An arginine on a helix marks this site on a bacterial DUF2949 domain-containing protein, alongside a hydrophobic patch and several glutamates. The binder is an antibody Fv, numbered sequentially along each chain. All structures and outcomes here come from predictions of interface quality, untested by experiment.

Target: MNNYVSREMIIYLFNVLGLDESTIELGIKLSLKNNTPLPILLWSYGMLTIEELDKLYSFLFQKMD

Starting design: VH: QVQLVQSGAEVKKPGSSVKVSCKASGYTSDDYLINWVRQAPGQGLEWMGEINPENGNTYYNEKFKAKATITADKSTSTAYMELSSLRSEDTAVYYCARQKLSYISGLDYWGQGTTVTVSS VL: DIQMTQSPSSLSASVGDRVTITCRASQDISKAVNWYQQKPGKAPKLLIYYTSRLASGVPSRFSGSGSGTDFTFTISSLQPEDIATYFCQQDFSDHLTFGGGTKVEIK

The predicted pose of the binder on its target:
């Protein structure tokens, strides 16, 4: 997709963190509109805890390595 | 209901280009991506790239990045794929297909396909 | 790229038979597998998404299961109209890939 949203990010949010699909879809729309990374946007709206945000970025960073 | 209608079959000479259209109807386009998939004769399916019609953002299969240009016209709900410098191995059926922004939906609706034949 | 190895490449079965097709991913893809049916001269049709979710209007004889690297698609009782080629597809990565297909024929 782009620097703000990726398939691996969405699958982690859905499978591991348990966000429902409608929440993820709304987050994607807002992320693209506001040019804000999806994890940061979800955290800022209270849809992820800081601990969940850290887990997601640790997962994504590990995949980059 | 949801419909993706593609432009008609094309017969082209090597070295020319072709632009395939995919007109969407029956749904709100801001929730969905359009993907392009090709199928050479007797072969399997090969993903070429995606576009978000609302903002024009694209992402390509690297194999096709020099061959294909994917665009969209939001005002007409139409996505396009232009293939350049056609060769005989570009002969295939080209499909457009819809996918939710979340990706979890799969490619849930497909166009009827556009046959592009490149004759030597 | 994530390789999807689909087996068998073809099969023949009788009406009423249980048909099983498998896909193996070259890496863990969680549950991000979709299954499509393609009849000759037609576009593919989504049957199953996200491993096991039935697409709208798809008969319940079609099902899917699996997680990680090994995925299974099943037709519980083969019908004459199920003659087609079936494809698995992953969308875990940003580069979508399809299995090689399984051609299903009636004996």
């Amino acid at each position: 997709m782009n620097n703000y949203v990726s398939r691996e990010m969405i699958i982690y949010l859905f499978n591991v963190l348990g966000l429902d699909e409608s929440t993820i879809e709304l987050g994607i729309k807002l992320s693209l509109k506001n040019n804000t990374p999806l994890p940061i946007l979800l955290w800022s709206y209270g849809m992820l805890t800081i601990e969940e945000l850290d887990k997601l970025y640790s997962f994504l960073f590990q995949k980059m390595d | 209901q949801v419909q993706l209608v593609q432009s008609g079959a094309e017969v082209k000479k090597p070295g020319s280009s072709v632009k395939v259209s995919c007109k969407a109807s029956g749904y709100t386009s801001d929730d969905y991506l359009i993907n392009w998939v090709r199928q050479a004769p007797g072969q399997g399916l090969e993903w070429m790239g995606e576009i978000n019609p609302e903002n024009g953002n694209t992402y390509y299969n690297e194999k096709f990045k020099a061959k294909a240009t994917i665009t969209a016209d939001k005002s007409t709900s139409t996505a396009y794929m232009e293939l350049s410098s056609l060769r005989s191995e570009d002969t295939a059926v080209y499909y457009c297909a819809r996918q939710k922004l979340s990706y979890i939906s799969g490619l849930d609706y497909w166009g009827q396909g556009t046959t592009v034949t490149v004759s030597s | 790229d994530i390789q999807m190895t689909q087996s068998p490449s073809s099969l023949s079965a009788s009406v009423g038979d249980r048909v099983t097709i498998t896909c193996r991913a070259s890496q863990d893809i969680s549950k991000a597998v979709n299954w499509y049916q393609q009849k000759p001269g037609k576009a593919p049709k989504l049957l199953i998404y996200y491993t096991s979710r039935l697409a709208s209007g798809v008969p319940s004889r079609f099902s899917g299961s699996g997680s990680g690297t090994d995925f299974t698609f099943t037709i519980s009782s083969l019908q004459p109209e199920d003659i087609a080629t079936y494809f698995c597809q992953q969308d875990f990565s940003d580069h979508l890939t399809f299995g090689g297909g399984t051609k299903v024929e009636i004996k």

Each variant is made from, and compared with, the incumbent, the best design so far.

What happens with heavy Asp31 to Tyr and light Ser93 to Glu?

Result: The variant scores below the incumbent. Asp31, in CDR-H1, forms a salt bridge with target Lys29 that tyrosine cannot make, while Ser93, in CDR-L3, hydrogen-bonds through its backbone to target Arg7. The variant cannot be placed reliably, so its contacts are unknown.

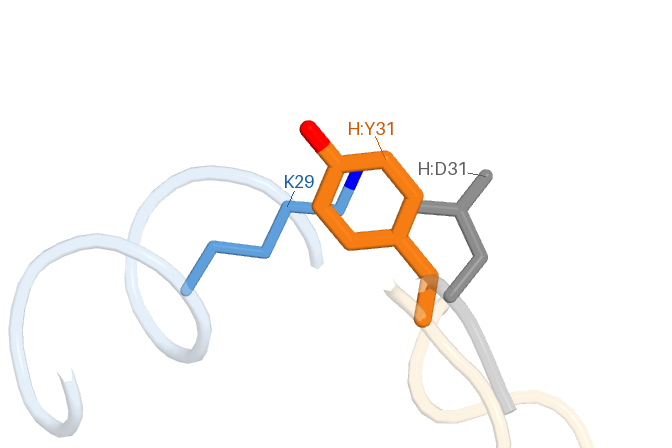
Heavy Asp31 to Tyr, overlaid on the earlier pose near target Lys29, with the old side chain gray, the new orange and the target blue. Only one of the repeated predictions is pictured each time, with dashes for its possible hydrogen bonds; the discussion ignores those that don't recur across predictions.

How do light Phe92 to Ile, Ser93 to Thr and Asp94 to Leu fare?

Result: Predicted affinity decreases sharply. Phe92 rests against target Glu8 and Ile11, and losing its broad ring may matter, but no dependable pose emerges to separate these CDR-L3 mutations.

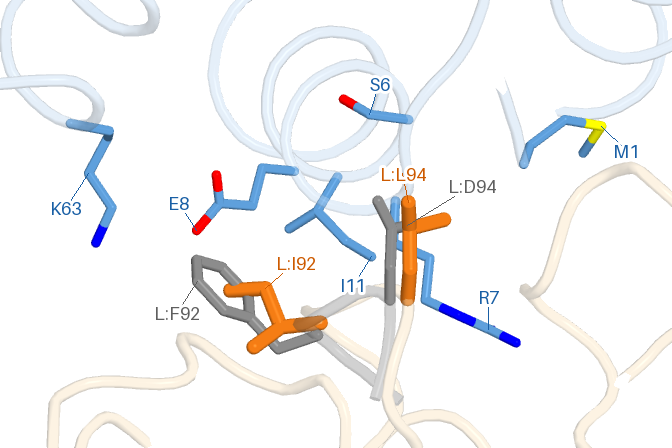
Light Asp94 to Leu and Phe92 to Ile, overlaid on the earlier pose near target Arg7, Glu8 and Ile11.

What about heavy Asp31 to Ala with heavy Asn35 to Gln?

Result: The variant scores level with the incumbent and is not kept. Ala31 gives up the salt bridge to target Lys29, and Gln35 only grazes target Arg7, suggesting that the bridge is dispensable.

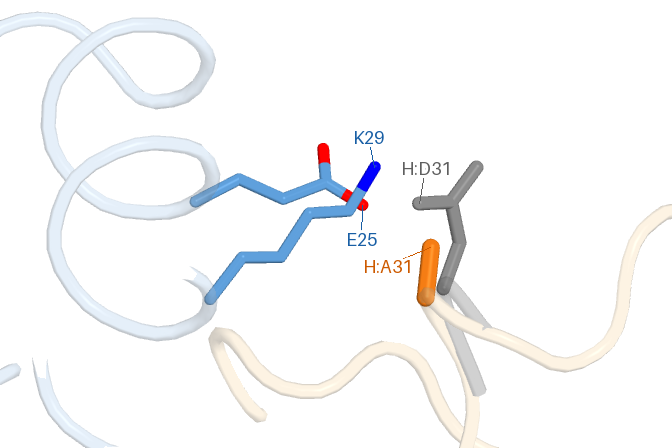
Heavy Asp31 to Ala, with target Glu25 and Lys29.

What follows from heavy Asn55 to Val, heavy Lys100 to Tyr and light Asp94 to Ser?

Result: The combination is expected to reduce affinity. Of the original residues, only Lys100 in CDR-H3 engages substantially, pairing with target Glu21 and Glu25. Tyrosine removes that charge, though the uncertain pose leaves the cause open.

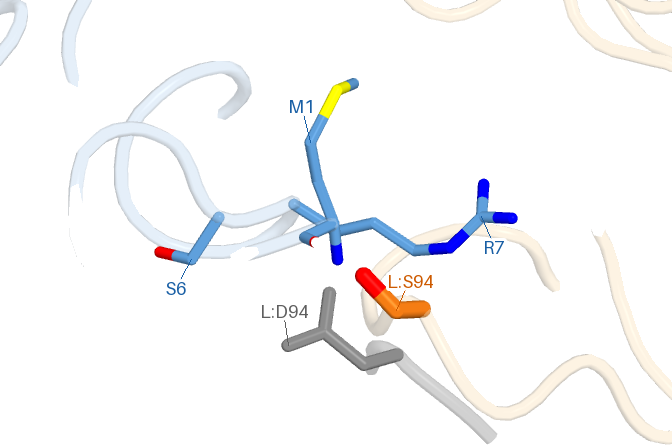
Light Asp94 to Ser, overlaid on the earlier pose near target Met1, Ser6 and Arg7.

How about heavy Glu54 to Tyr, Lys100 to Thr and Tyr103 to Gly?

Result: Predicted affinity increases greatly, and this becomes the incumbent. Thr100 replaces the salt bridges to target Glu21 and Glu25 with hydrogen bonds. Gly103 surrenders packing against target Met1, Arg7 and Ile10, while Tyr54 in CDR-H2 just brushes target Lys33.

Heavy Leu101 and Ser102 gain backbone hydrogen bonds to target Glu25 and Arg7 respectively, although heavy Glu50 and Gln99 lose their bonds to Arg7. Smaller side chains may let CDR-H3 settle closer, but no mutation can be credited alone.

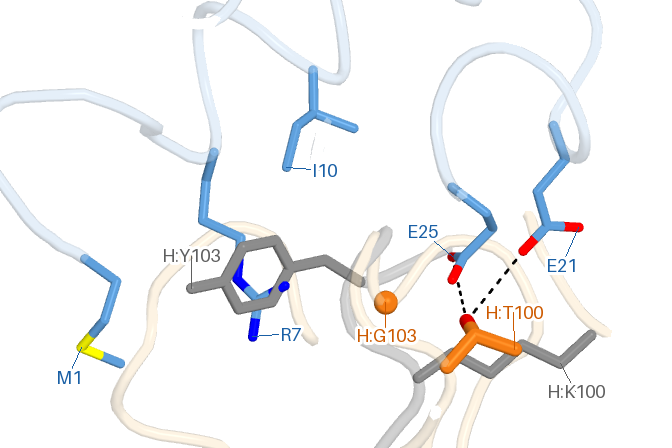
Heavy Lys100 to Thr and Tyr103 to Gly, with target Arg7, Ile10, Glu21 and Glu25.

What comes of heavy Thr100 to Tyr, Ile104 to Thr and Ser105 to Lys?

Result: The variant scores far below the incumbent. Its pose is unresolved, but the mutations replace two hydrogen-bond partners of target Glu21 and shrink the isoleucine lying against target Ile10 and Phe14.

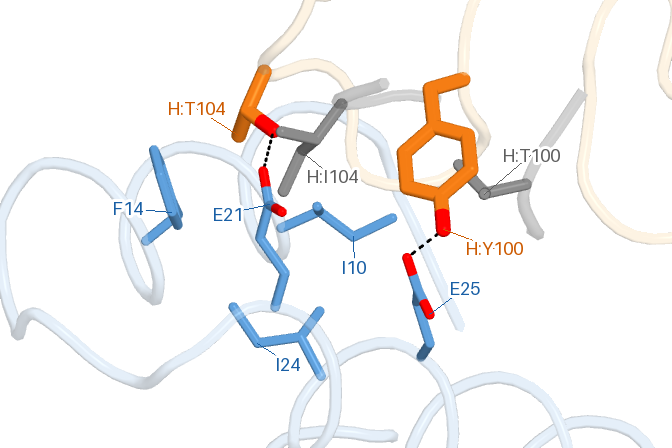
Heavy Ile104 to Thr and Thr100 to Tyr, with target Ile10, Phe14, Glu21 and Glu25.

And heavy Tyr59 to Gly, Ser102 to Tyr and Ser105 to Asn?

Result: A large decrease in affinity is predicted. Tyr59 has no lasting target contact, whereas both serines hydrogen-bond to target Glu21, and Ser102 also to Glu25. Larger residues may disrupt this network, though no trustworthy pose confirms it.

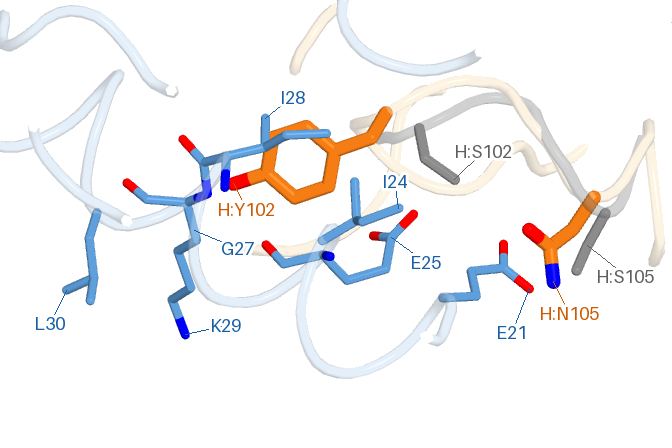
Heavy Ser102 to Tyr and Ser105 to Asn, overlaid on the earlier pose near target Glu21 and Glu25.

Do light Ser30 to Pro and Phe92 to Arg make a difference?

Result: Predicted affinity is essentially unchanged, so the incumbent stays. Pro30 in CDR-L1, like serine, only skims target Ile11 and Asn15. Arg92 preserves packing on Ile11 and adds a salt bridge to target Glu8, perhaps offset by repulsion from target Lys63.

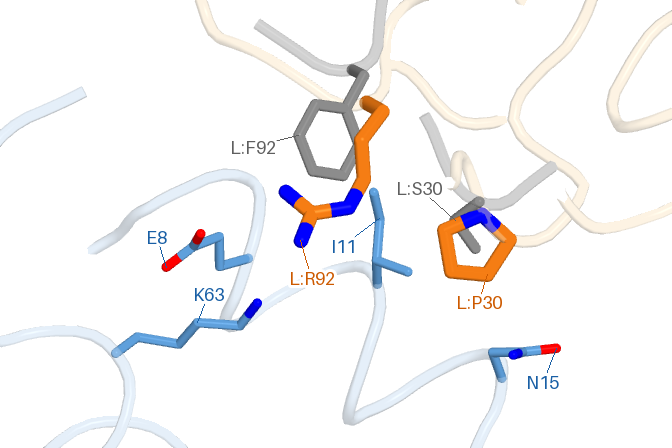
Light Phe92 to Arg and Ser30 to Pro, with target Glu8, Ile11, Asn15 and Lys63.

What is the effect of heavy Asp31 to Leu, light Tyr50 to Lys and light Asp91 to Glu?

Result: They are expected to reduce affinity greatly. Tyr50 in CDR-L2 lies against target Phe14 and hydrogen-bonds to target Asn15. Lysine may suit that aromatic surface poorly, but without a reliable pose any of the mutations could be responsible.

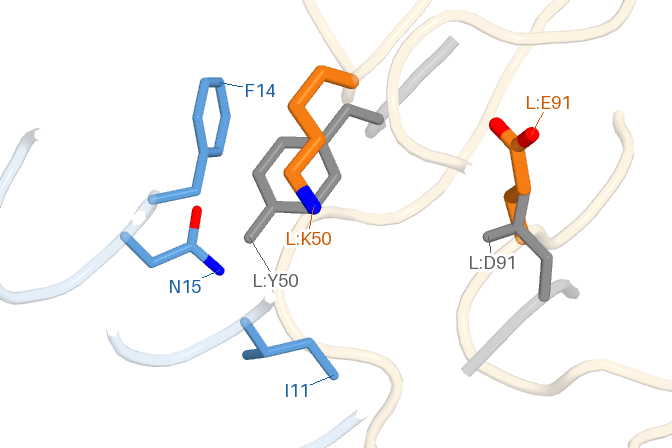
Light Tyr50 to Lys and Asp91 to Glu, with target Ile11, Phe14 and Asn15.

Where do heavy Gln99 to Glu, light Phe92 to Tyr and light Asp94 to Asn lead?

Result: The variant scores about the same and is set aside. Glu99 gains a salt bridge to target Arg7, while Asn94 trades one for a hydrogen bond, so the effects may cancel. Tyr92 packs against target Glu8 as well as Ile11.

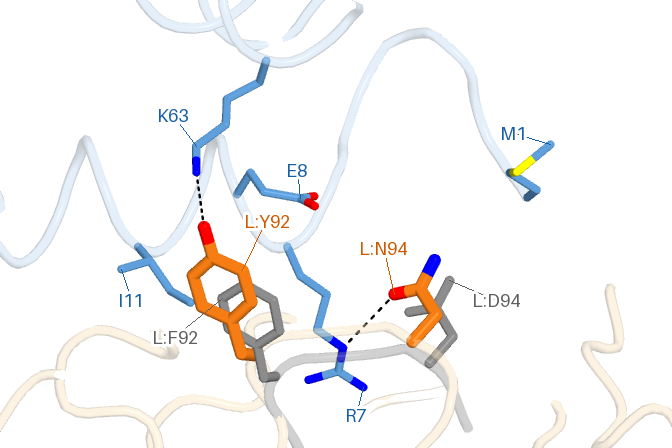
Light Phe92 to Tyr and Asp94 to Asn, with target Arg7, Glu8 and Ile11.

How do heavy Ser29 to Phe, light Asp91 to Ala and light Phe92 to Tyr perform?

Result: The variant scores above the incumbent and replaces it. Tyr92 adds packing and a hydrogen bond to target Glu8, and heavy Tyr54 now meets target Leu32. Ala91 makes only glancing contact, and Phe29 nothing steady. Since Tyr92 also appeared in a neutral variant, its share is uncertain.

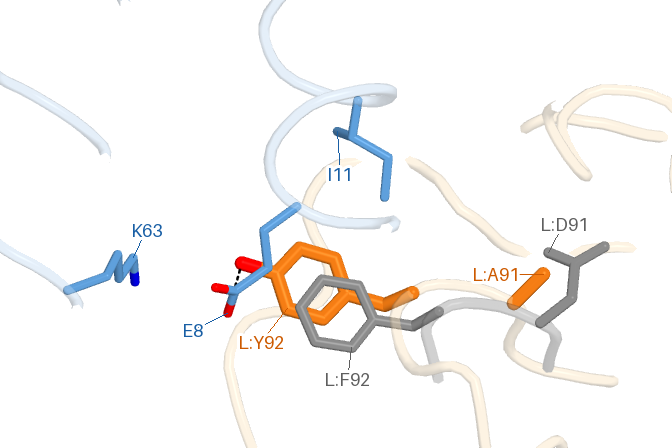
Light Phe92 to Tyr and Asp91 to Ala, with target Glu8, Ile11 and Lys63.

What about heavy Asp31 to Glu, heavy Thr100 to Tyr and light Ser30 to Leu?

Result: Predicted affinity decreases. Glu31 keeps the bridge to target Lys29, and Leu30 adds packing against target Ile11 and Asn15. However, Tyr100 hydrogen-bonds to target Glu25 instead of Glu21, and heavy Leu101 and Ser102 each lose a backbone bond. The ring may displace CDR-H3, consistent with every Tyr100 variant so far scoring lower.

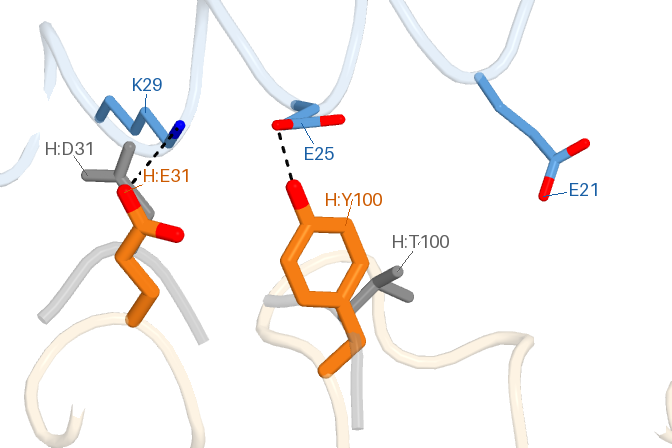
Heavy Thr100 to Tyr and Asp31 to Glu, with target Glu21, Glu25 and Lys29.

What happens with heavy Ser102 to Gly and Ile104 to Tyr?

Result: The pair scores far below the incumbent. Gly102 lacks the hydroxyl that bonded to target Glu21 and Glu25. Tyr104 makes hydrogen bonds of its own but leaves target Phe14, and heavy Thr100 and Ser105 lose their bonds to Glu21. The new contacts apparently cannot replace that network.

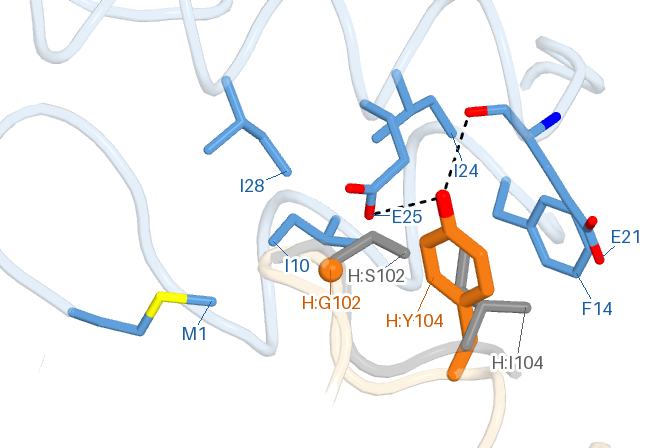
Heavy Ile104 to Tyr and Ser102 to Gly, with target Ile10, Phe14, Glu21 and Glu25.

How do heavy Gln99 to Glu and light Ser30 to Val fare?

Result: They are expected to enhance affinity and are carried forward. Glu99 turns a hydrogen bond with target Arg7 into a salt bridge, this time with light Asp94 retained. Val30 packs against target Ile11 and Asn15, which serine scarcely reached. Complementary charge and added nonpolar contact could both contribute.

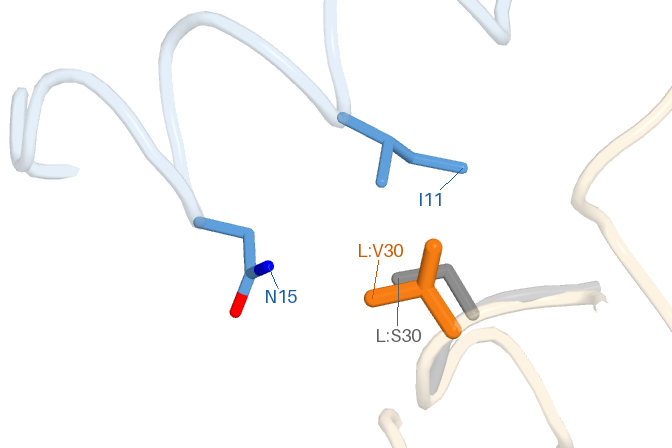
Light Ser30 to Val, with target Ile11 and Asn15.

What follows from heavy Tyr54 to Glu and Ser102 to Tyr?

Result: Predicted affinity decreases steeply. Glu54 loses contact with target Leu32. Tyr102 packs against target Ile10, Phe14 and Ile24, but the hydrogen bonds from heavy positions 100 to 102 to target Glu21 and Glu25 disappear. Extra packing seems a poor exchange for them.

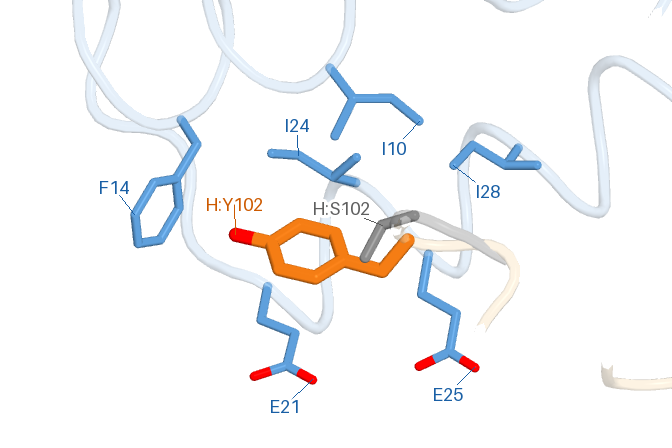
Heavy Ser102 to Tyr, with target Ile10, Phe14, Glu21, Ile24 and Glu25.

And heavy Ile104 to Thr, light Tyr92 to Thr and light Asp94 to Glu?

Result: The variant scores far below the incumbent. Thr104 hydrogen-bonds to target Glu21 but loses target Ile10, and Thr92 hardly reaches target Glu8 and Ile11. Glu94 gains a salt bridge to target Arg7, which apparently cannot offset the lost packing.

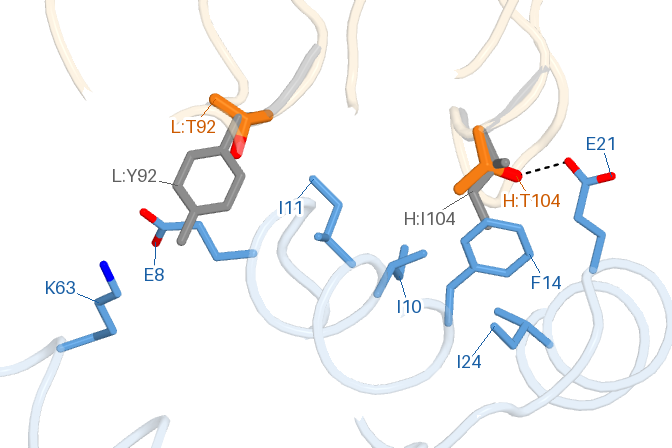
Heavy Ile104 to Thr and light Tyr92 to Thr, with target Glu8, Ile10, Ile11 and Phe14.

The best design overall carries heavy Phe29, Tyr54, Glu99, Thr100 and Gly103 with light Val30, Ala91 and Tyr92. It scores far above the start, and its interface is modelled with confidence.

Final design: VH: QVQLVQSGAEVKKPGSSVKVSCKASGYTFDDYLINWVRQAPGQGLEWMGEINPYNGNTYYNEKFKAKATITADKSTSTAYMELSSLRSEDTAVYYCARETLSGISGLDYWGQGTTVTVSS VL: DIQMTQSPSSLSASVGDRVTITCRASQDIVKAVNWYQQKPGKAPKLLIYYTSRLASGVPSRFSGSGSGTDFTFTISSLQPEDIATYFCQQAYSDHLTFGGGTKVEIK

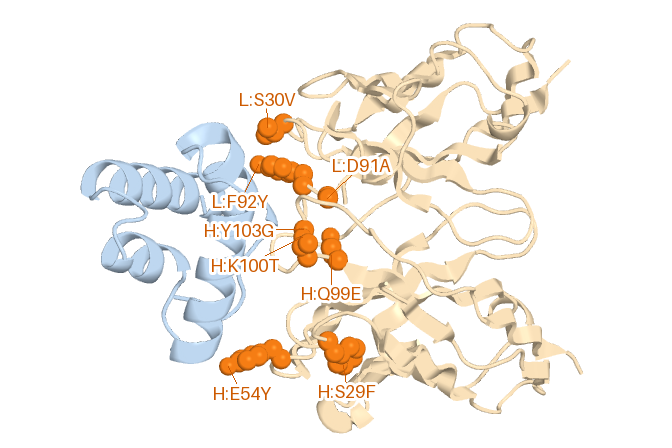
The final complex, target pale blue and binder pale orange, with mutated side chains as orange spheres.

What does this target want from a binder?

The predictions favor small hydroxyl side chains at heavy 100, 102 and 105 facing target Glu21 and Glu25, with glycine at heavy 103. Target Arg7 suits acidic partners, here heavy Glu50 and Glu99. The hydrophobic surface favors heavy Ile104 against target Ile10 and Phe14, light Tyr50 against Phe14, and light Val30 and a large residue such as light Tyr92 against target Ile11. Heavy Leu101 covers target Ile28, and heavy Tyr54 covers target Leu32.

Although these mutations were only tried in combination, the predictions argue against tyrosine at heavy 100, replacing heavy Ser102 or Ile104, and short branched residues at light 92.